The target is a PadR family transcriptional regulator from Bacillales.

Target sequence: MMKGIIDGCLLSIINEKEVYGYELAEQLEAYGFEAFSEGTIYPLLLRMQKEELVTSTLRKSTAGPKRKYYSLTKKGEEELAQFKSRWTLLEANVNRVLQKKTKGE

Starting minibinder sequence: HGELTPEERRLRREDREIEREIDELRAEAIRKFEEIDRRRERARRRGSSEEDEAYFDRLVAEAAAKFNKKFRRVRRRKRANRARMRAAQ

Backbone model:
Amino acid sequence: MMKGIIDGCLLSIINEKEVYGYELAEQLEAYGFEAFSEGTIYPLLLRMQKEELVTSTLRKSTAGPKRKYYSLTKKGEEELAQFKSRWTLLEANVNRVLQKKTKGE
Amino acid sequence: HGELTPEERRLRREDREIEREIDELRAEAIRKFEEIDRRRERARRRGSSEEDEAYFDRLVAEAAAKFNKKFRRVRRRKRANRARMRAAQ
């Protein structure tokens, strides 16, 4: 469950624009995902690249070695769309359970 | 005015050095994870077991923990230097 959720979140962030791994870790933290640091993010990105959900390019950095930037493949875009659909349904179902103040309460 | 003091110049140089260290650490981490992945793939071509997969998962977790510690240390230095830069303005 949590792996699938984080994967979907990463795909969504990458879909907005091409990013490198530090930006992903920063954005996840800003959204409130506190356990995801750069050392944790890179293995996820490697897996997603092997699954052909993302592709990467090396870009020149002003002050150091080249950085890997990530973007979605077509398969990654399709997976993101499916994730959004699954999440919408799951969120609605979970909310109904958690908000059991409806009938019979 | 528009001229930086010696202290402001020094802090800006240090900020650039820290950014370079972070970029180098990222490259090192990526290389390490790619190396573990190549070893995992070689084992898979030889018919790896579930125990082999668990071993490689452990190697990834250990490397992640090591690099996360290094990233935390460098990020603390960057935050402290940025705070000193703000105070010097």

All structures and effects described here come from computation, not from experiment.

The thing to know about Asn68Asp + Lys78His is that it weakens the predicted interaction relative to the starting design. Binder Asn68, on the second helix, hydrogen-bonds to target Ser37, Thr40 and the Gly39 backbone. Here aspartate loses the Thr40 bond, which may explain the decline, since binder position 78 makes no stable contact either way. The starting design remains the current lead.

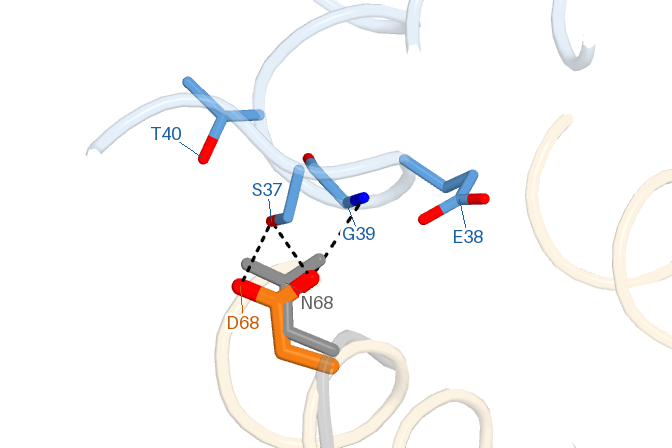
Asn68Asp, with the old side chain gray, the new one orange and target Ser37 to Thr40 blue. In every panel, a dashed line is a polar contact in that particular model; a bond that most other predictions lack is treated as absent in the text.

The Ala27Pro + Asn68Glu variant is predicted to leave the binder far less able to bind. Binder Ala27 had rested against target Pro65, but now no reliable complex emerges. Proline probably disturbs the first helix, and glutamate may be too long for the hydrogen bonds around target Gly39.

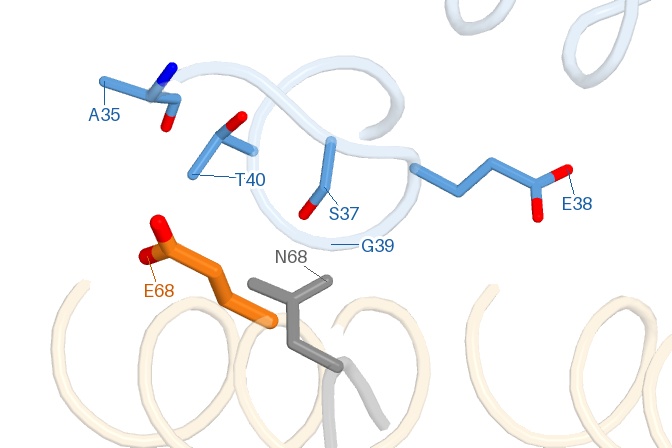
Asn68Glu beside target Ser37, Gly39 and Thr40.

Predicted binding verdict for Asp23Gln + Glu24Met: much worse. Both original residues lie against target Pro65, and binder Asp23 also hydrogen-bonds to target Ser61 and forms a salt bridge with target Arg67. The variant cannot be placed with confidence, perhaps because neutral glutamine cannot supply that charge pair.

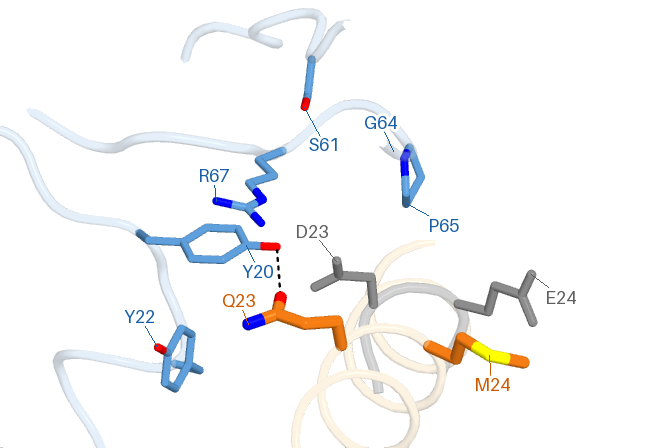
Asp23Gln + Glu24Met near target Ser61, Pro65 and Arg67.

The Glu19Val + Ala29Met variant, set against the current lead, is a stronger predicted binder. Binder Ala29 had no lasting contact, whereas methionine reaches target Glu38 and Tyr42. Its flexible, nonpolar chain is the likelier contributor, because binder position 19 only grazes target Arg67 before and after. Binder Glu34 also gains a hydrogen bond to target Tyr42, while binder Asp23 loses its bond to target Ser61. Both replacements are carried forward.

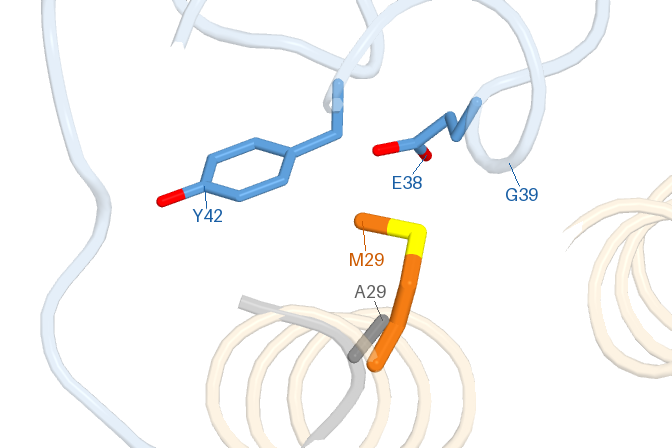
Ala29Met with target Glu38, Gly39 and Tyr42.

In the Arg26Lys + Glu34Lys + Asn68Pro + Arg79Lys variant, modelled binding is far weaker than in the current lead. No dependable structure results, but chemistry suggests two causes. Lysine at binder position 34 reverses the charge that paired with target Lys68, and proline at binder position 68 removes side-chain hydrogen bonding while straining the helix.

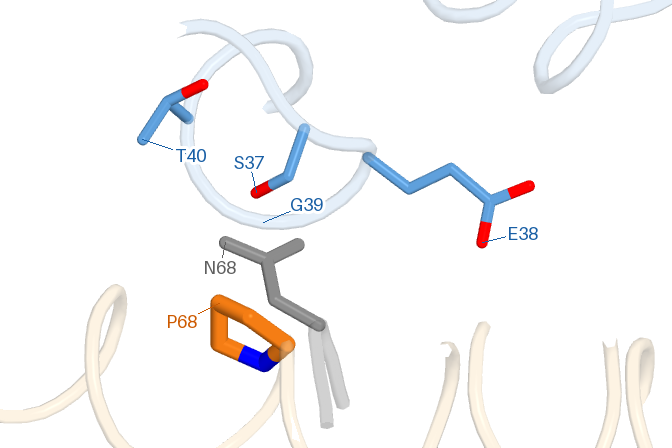
Asn68Pro next to target Ser37 to Thr40.

The thing to know about Phe33Ile + Asp37Ser is that it greatly weakens the computed interaction. Isoleucine still meets target Tyr42 and Pro43 but lacks the ring's contact with target Gly39. Serine trades a salt bridge with target Lys50 for a hydrogen bond and no longer touches target Leu46. Both bulk and charge may matter along this stretch.

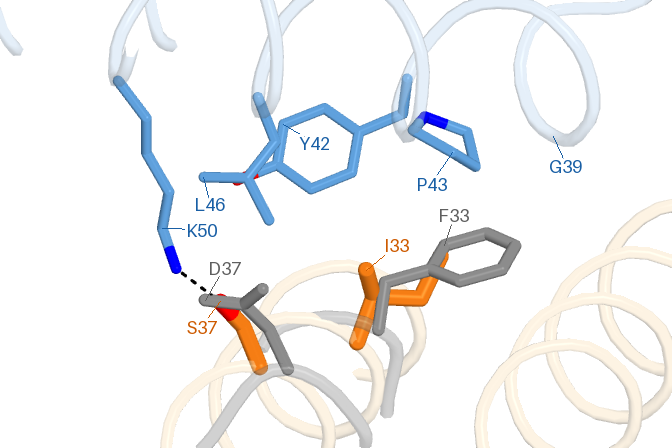
Phe33Ile + Asp37Ser facing target Tyr42, Pro43, Leu46 and Lys50.

The Glu24Leu + Lys78His variant is expected to leave the binder better able to bind. Leucine keeps the contact with target Pro65 and offers its ring a nonpolar partner. Histidine packs against and hydrogen-bonds to target Tyr22, which lysine only brushed, and binder Ile22 joins it there. The same histidine found no stable partner when paired with Asn68Asp, so context seems to matter. Both replacements enter the current lead.

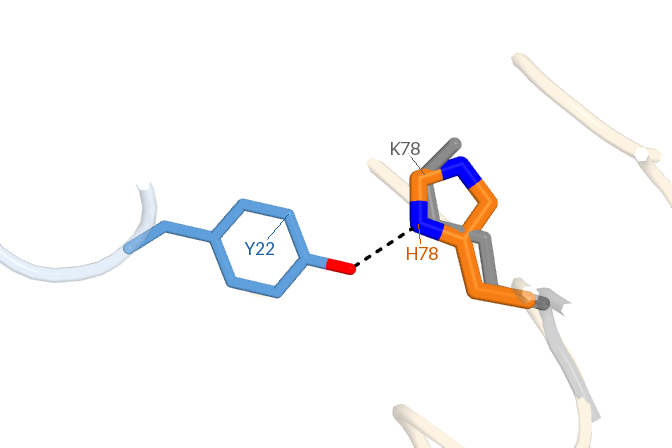
Lys78His beside target Tyr22.

Predicted binding verdict for Asp23Asn + Met29His: sharply worse. The binder has no convincing placement. Asparagine preserves aspartate's size but not its charge attraction to target Arg67, and a rigid, polar histidine may fit against target Glu38 and Tyr42 less well than methionine.

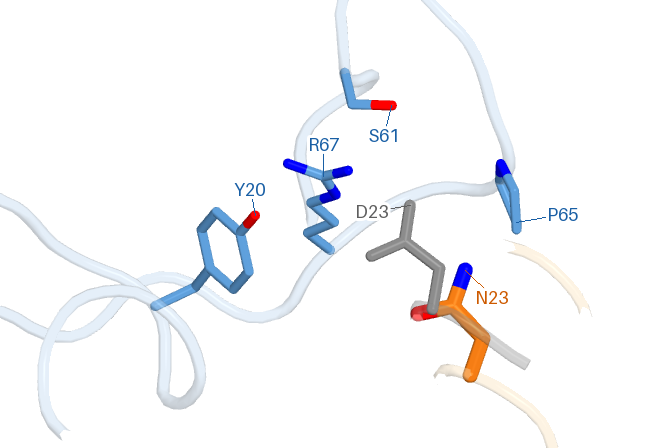
Asp23Asn among target Tyr20, Ser61, Pro65 and Arg67.

The Ile30Gln + Glu34Tyr variant, set against the current lead, is a weaker predicted binder. Glutamine maintains isoleucine's contact with target Tyr42. Tyrosine, however, gives up both the salt bridge to target Lys68 and the hydrogen bond to target Tyr42, making the lost glutamate the more probable cause.

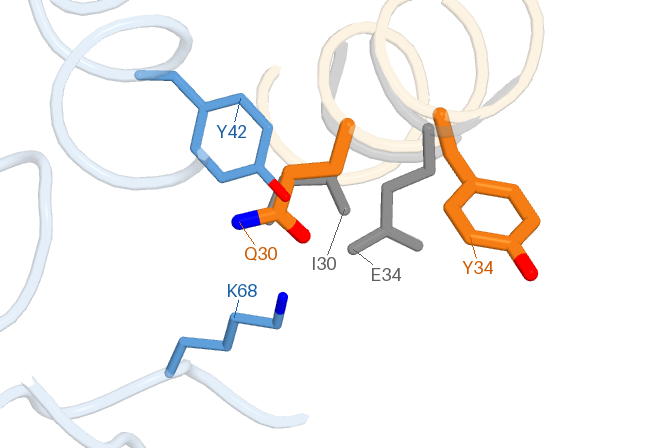
Ile30Gln + Glu34Tyr with target Tyr42 and Lys68.

In the Ala27Trp + Phe71Arg variant, computed binding is much weaker than in the current lead. Tryptophan extends beyond target Pro65 to Leu58 and Lys66, hydrogen-bonding to the latter's backbone. Yet arginine hardly reaches target Glu38, where phenylalanine had packed, and binder Asn68 loses its hydrogen bond to target Gly39. Added contacts in one region need not offset losses in another.

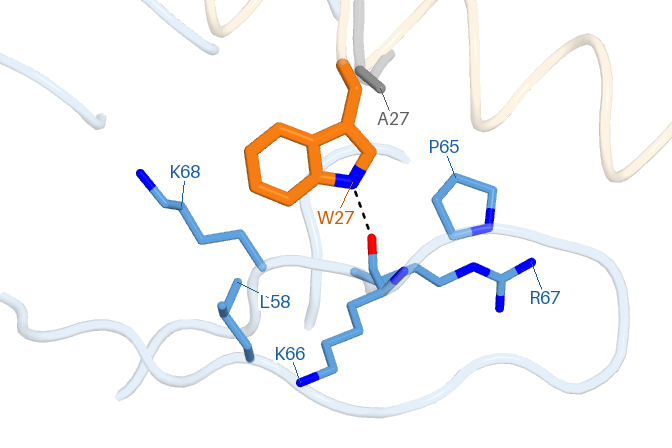
Ala27Trp near target Leu58, Pro65 and Lys66.

The thing to know about Ile22Leu + Leu24His + Met29Gln + Arg75Lys is that it severely weakens the predicted interaction. Binder position 22 lets go of target Tyr22, and histidine presents a more polar face to target Pro65. Glutamine exchanges methionine's packing for a hydrogen bond to the backbone of target Glu38, while the salt bridge from binder position 75 moves from target Glu29 to Glu38. Reduced nonpolar packing is a plausible common thread.

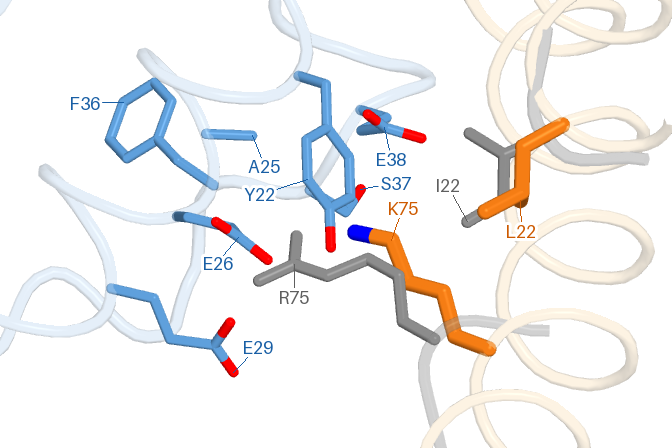
Ile22Leu + Arg75Lys around target Tyr22, Glu29 and Glu38.

The Asp23Asn + Leu24Ile variant is predicted to leave the binder much less able to bind. The salt bridge to target Arg67 disappears, and neither position now packs against target Pro65. Binder Ile22 and His78 also lose interactions with target Tyr22, suggesting that a local change loosens the wider interface.

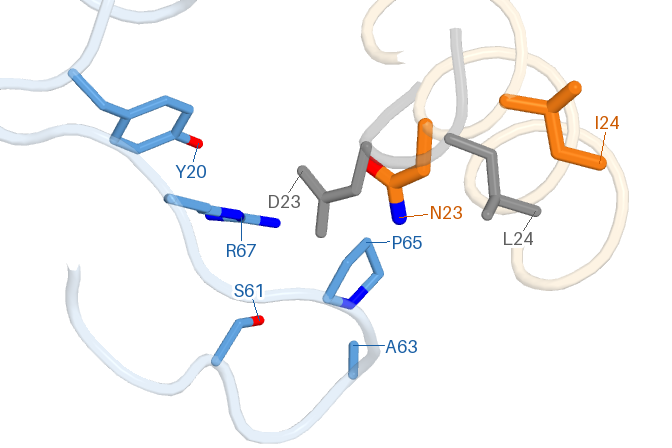
Asp23Asn + Leu24Ile beside target Ala63, Pro65 and Arg67.

Predicted binding verdict for Ile30Tyr + Arg45Ala + Asn68Asp + Arg72Asn: improved. Tyrosine retains the contact with target Tyr42 and reaches target Lys68 on a strand, packing against it and hydrogen-bonding to its backbone. This time binder Asp68 keeps all of asparagine's contacts, including the bond to target Thr40. Neither arginine had a stable partner, and of their successors only Asn72 skims the target, at Ser37. Tyrosine's longer reach is an attractive explanation, though its effect is not isolated. All four replacements are carried forward.

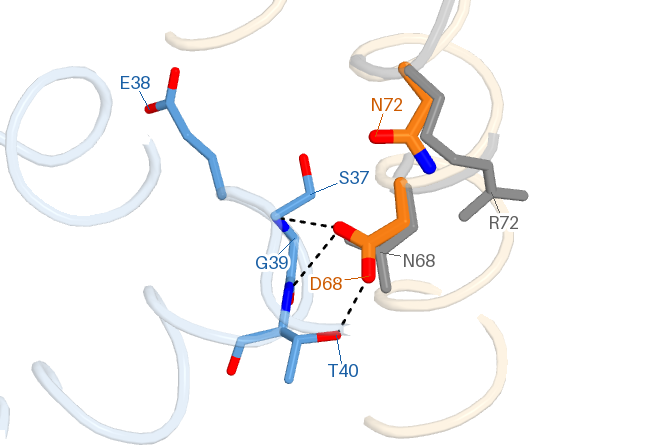
Asn68Asp + Arg72Asn alongside target Ser37 to Thr40.

The His1Gly + Arg79His variant, set against the current lead, is a far weaker predicted binder. Binder Arg79 forms salt bridges with target Glu26 and Glu29, whereas the shorter, mostly neutral histidine only hydrogen-bonds to Glu26. Binder Asp68 also loses some contacts. Since binder position 1 has no lasting contact in either form, the missing arginine is the likely cause.

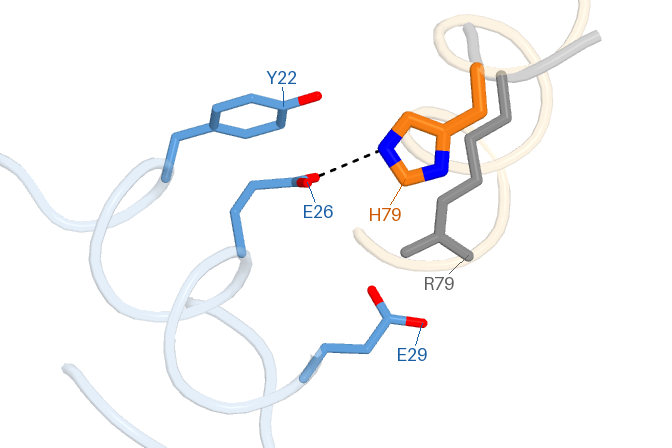
Arg79His facing target Tyr22, Glu26 and Glu29.

In the Met29Phe + Glu41Tyr + Asp68Arg + Phe71Gly variant, modelled binding is far weaker than in the current lead. Phenylalanine meets target Gly39 instead of Glu38 and Tyr42, and tyrosine forfeits the salt bridge to target Lys50. The long arginine makes none of aspartate's hydrogen bonds, and glycine has no side chain to lay against target Glu38. Any of these losses could contribute.

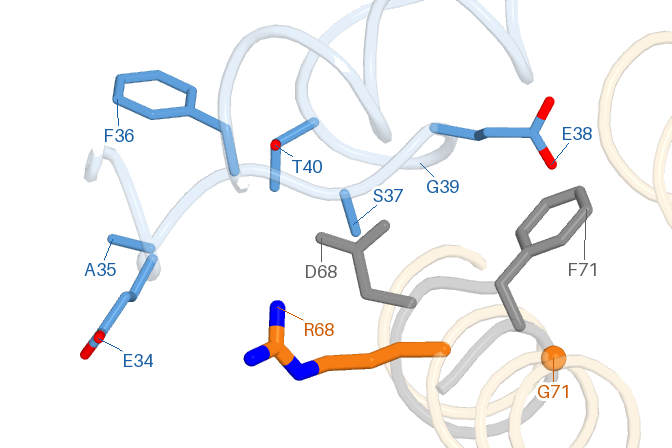
Asp68Arg + Phe71Gly along target Glu34 to Thr40.

The thing to know about Asp23His + Glu34Leu + Phe71His + Arg79Tyr is that it drastically weakens the computed interaction. The binding arrangement becomes uncertain, plausibly because the salt-bridge partners of target Arg67 and Lys68 vanish together with an arginine serving target Glu26 and Glu29.

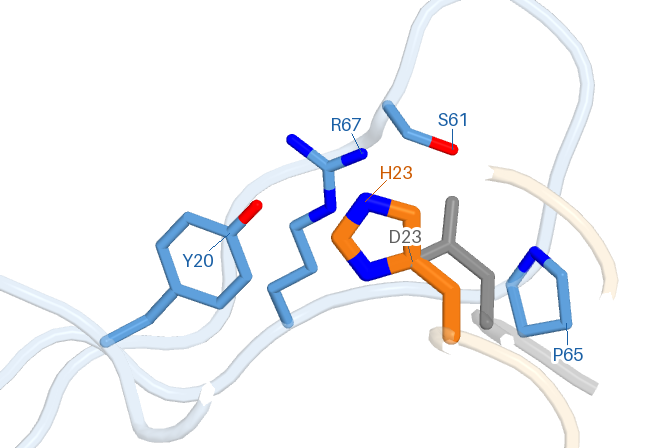
Asp23His, overlaid on the earlier design's pose, near target Pro65 and Arg67.

The Met29Glu + Asp37Trp + Asp68Ala + Arg79Gln variant is expected to leave the binder far less able to bind. Without a trustworthy complex, only the old contacts offer clues. Glutamate would put a negative charge beside target Glu38, and alanine cannot reproduce the hydrogen bonds to target Gly39 and Thr40. Tryptophan removes a salt bridge to target Lys50, and glutamine those to target Glu26 and Glu29.

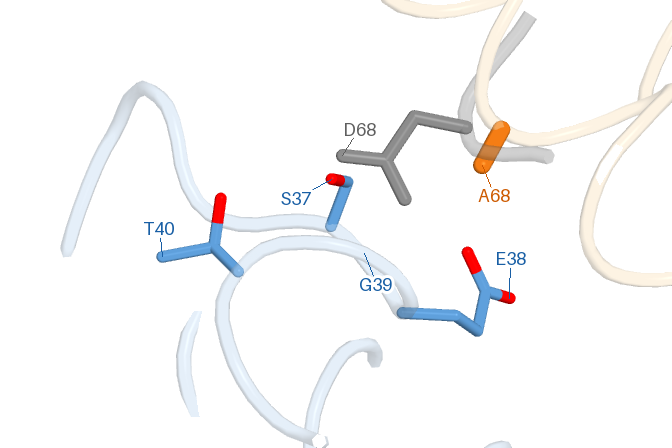
Asp68Ala beside target Ser37 to Thr40.

Predicted binding verdict for Asp23Glu + Arg44Ile: much worse. Glutamate keeps the charge but rests on target Pro65 instead of pairing with target Arg67, and binder Leu24 loses its own contact with that proline. Side-chain length therefore seems to matter too. Isoleucine removes a positive charge near target Lys50, but any relief is not enough.

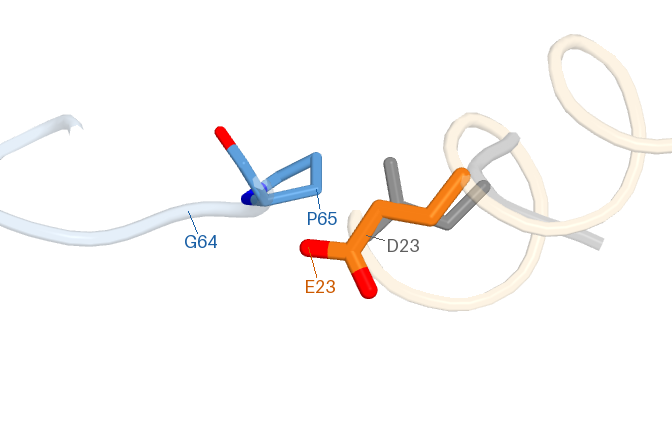
Asp23Glu near target Gly64 and Pro65, with the old binder overlaid on the new pose.

The best design overall carries Glu19Val + Glu24Leu + Ala29Met + Ile30Tyr + Arg45Ala + Asn68Asp + Arg72Asn + Lys78His. It has a confidently modelled interface and is predicted to bind far better than the starting design.

Final sequence: HGELTPEERRLRREDREIVREIDLLRAEMYRKFEEIDRRRERARARGSSEEDEAYFDRLVAEAAAKFDKKFNRVRRRHRANRARMRAAQ

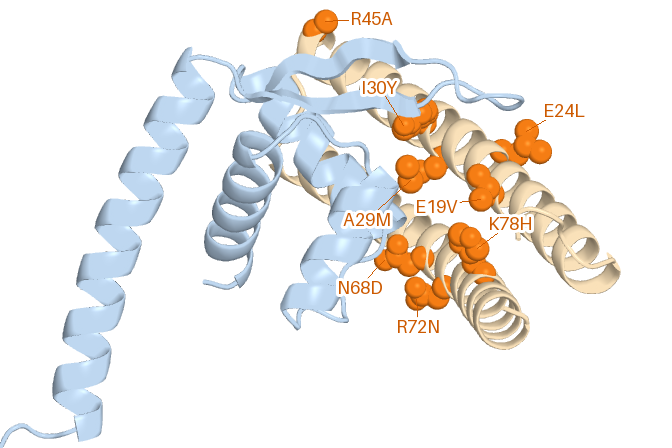
The final complex, with the target pale blue, the binder pale orange and the replaced side chains as orange spheres.

The predictions favor a binder that matches the target's charges, although replacements always came in groups and each position's role is an inference. On the first helix, binder Asp23 pairs with target Arg67, binder Glu34 with target Lys68, and binder Asp37 and Glu41 with target Lys50. On the second, binder Arg75 and Arg79 face target Glu26 and Glu29.

The favored packing places binder Met29, Tyr30 and Phe33 around target Tyr42, binder Leu24 and a small Ala27 against target Pro65, and binder Phe71 against target Glu38. Binder Ile22 and His78 engage target Tyr22. Binder position 68 calls for a short polar side chain, asparagine or aspartate depending on context, that hydrogen-bonds to target Gly39 and Thr40.

The predictions argue against proline within the binder's helices, polar or aromatic substitutes for its Met29, and loss of its Phe71 or its salt bridges. Binder Asp23 is best left alone, since even variants with its closest relatives, asparagine and glutamate, fare far worse.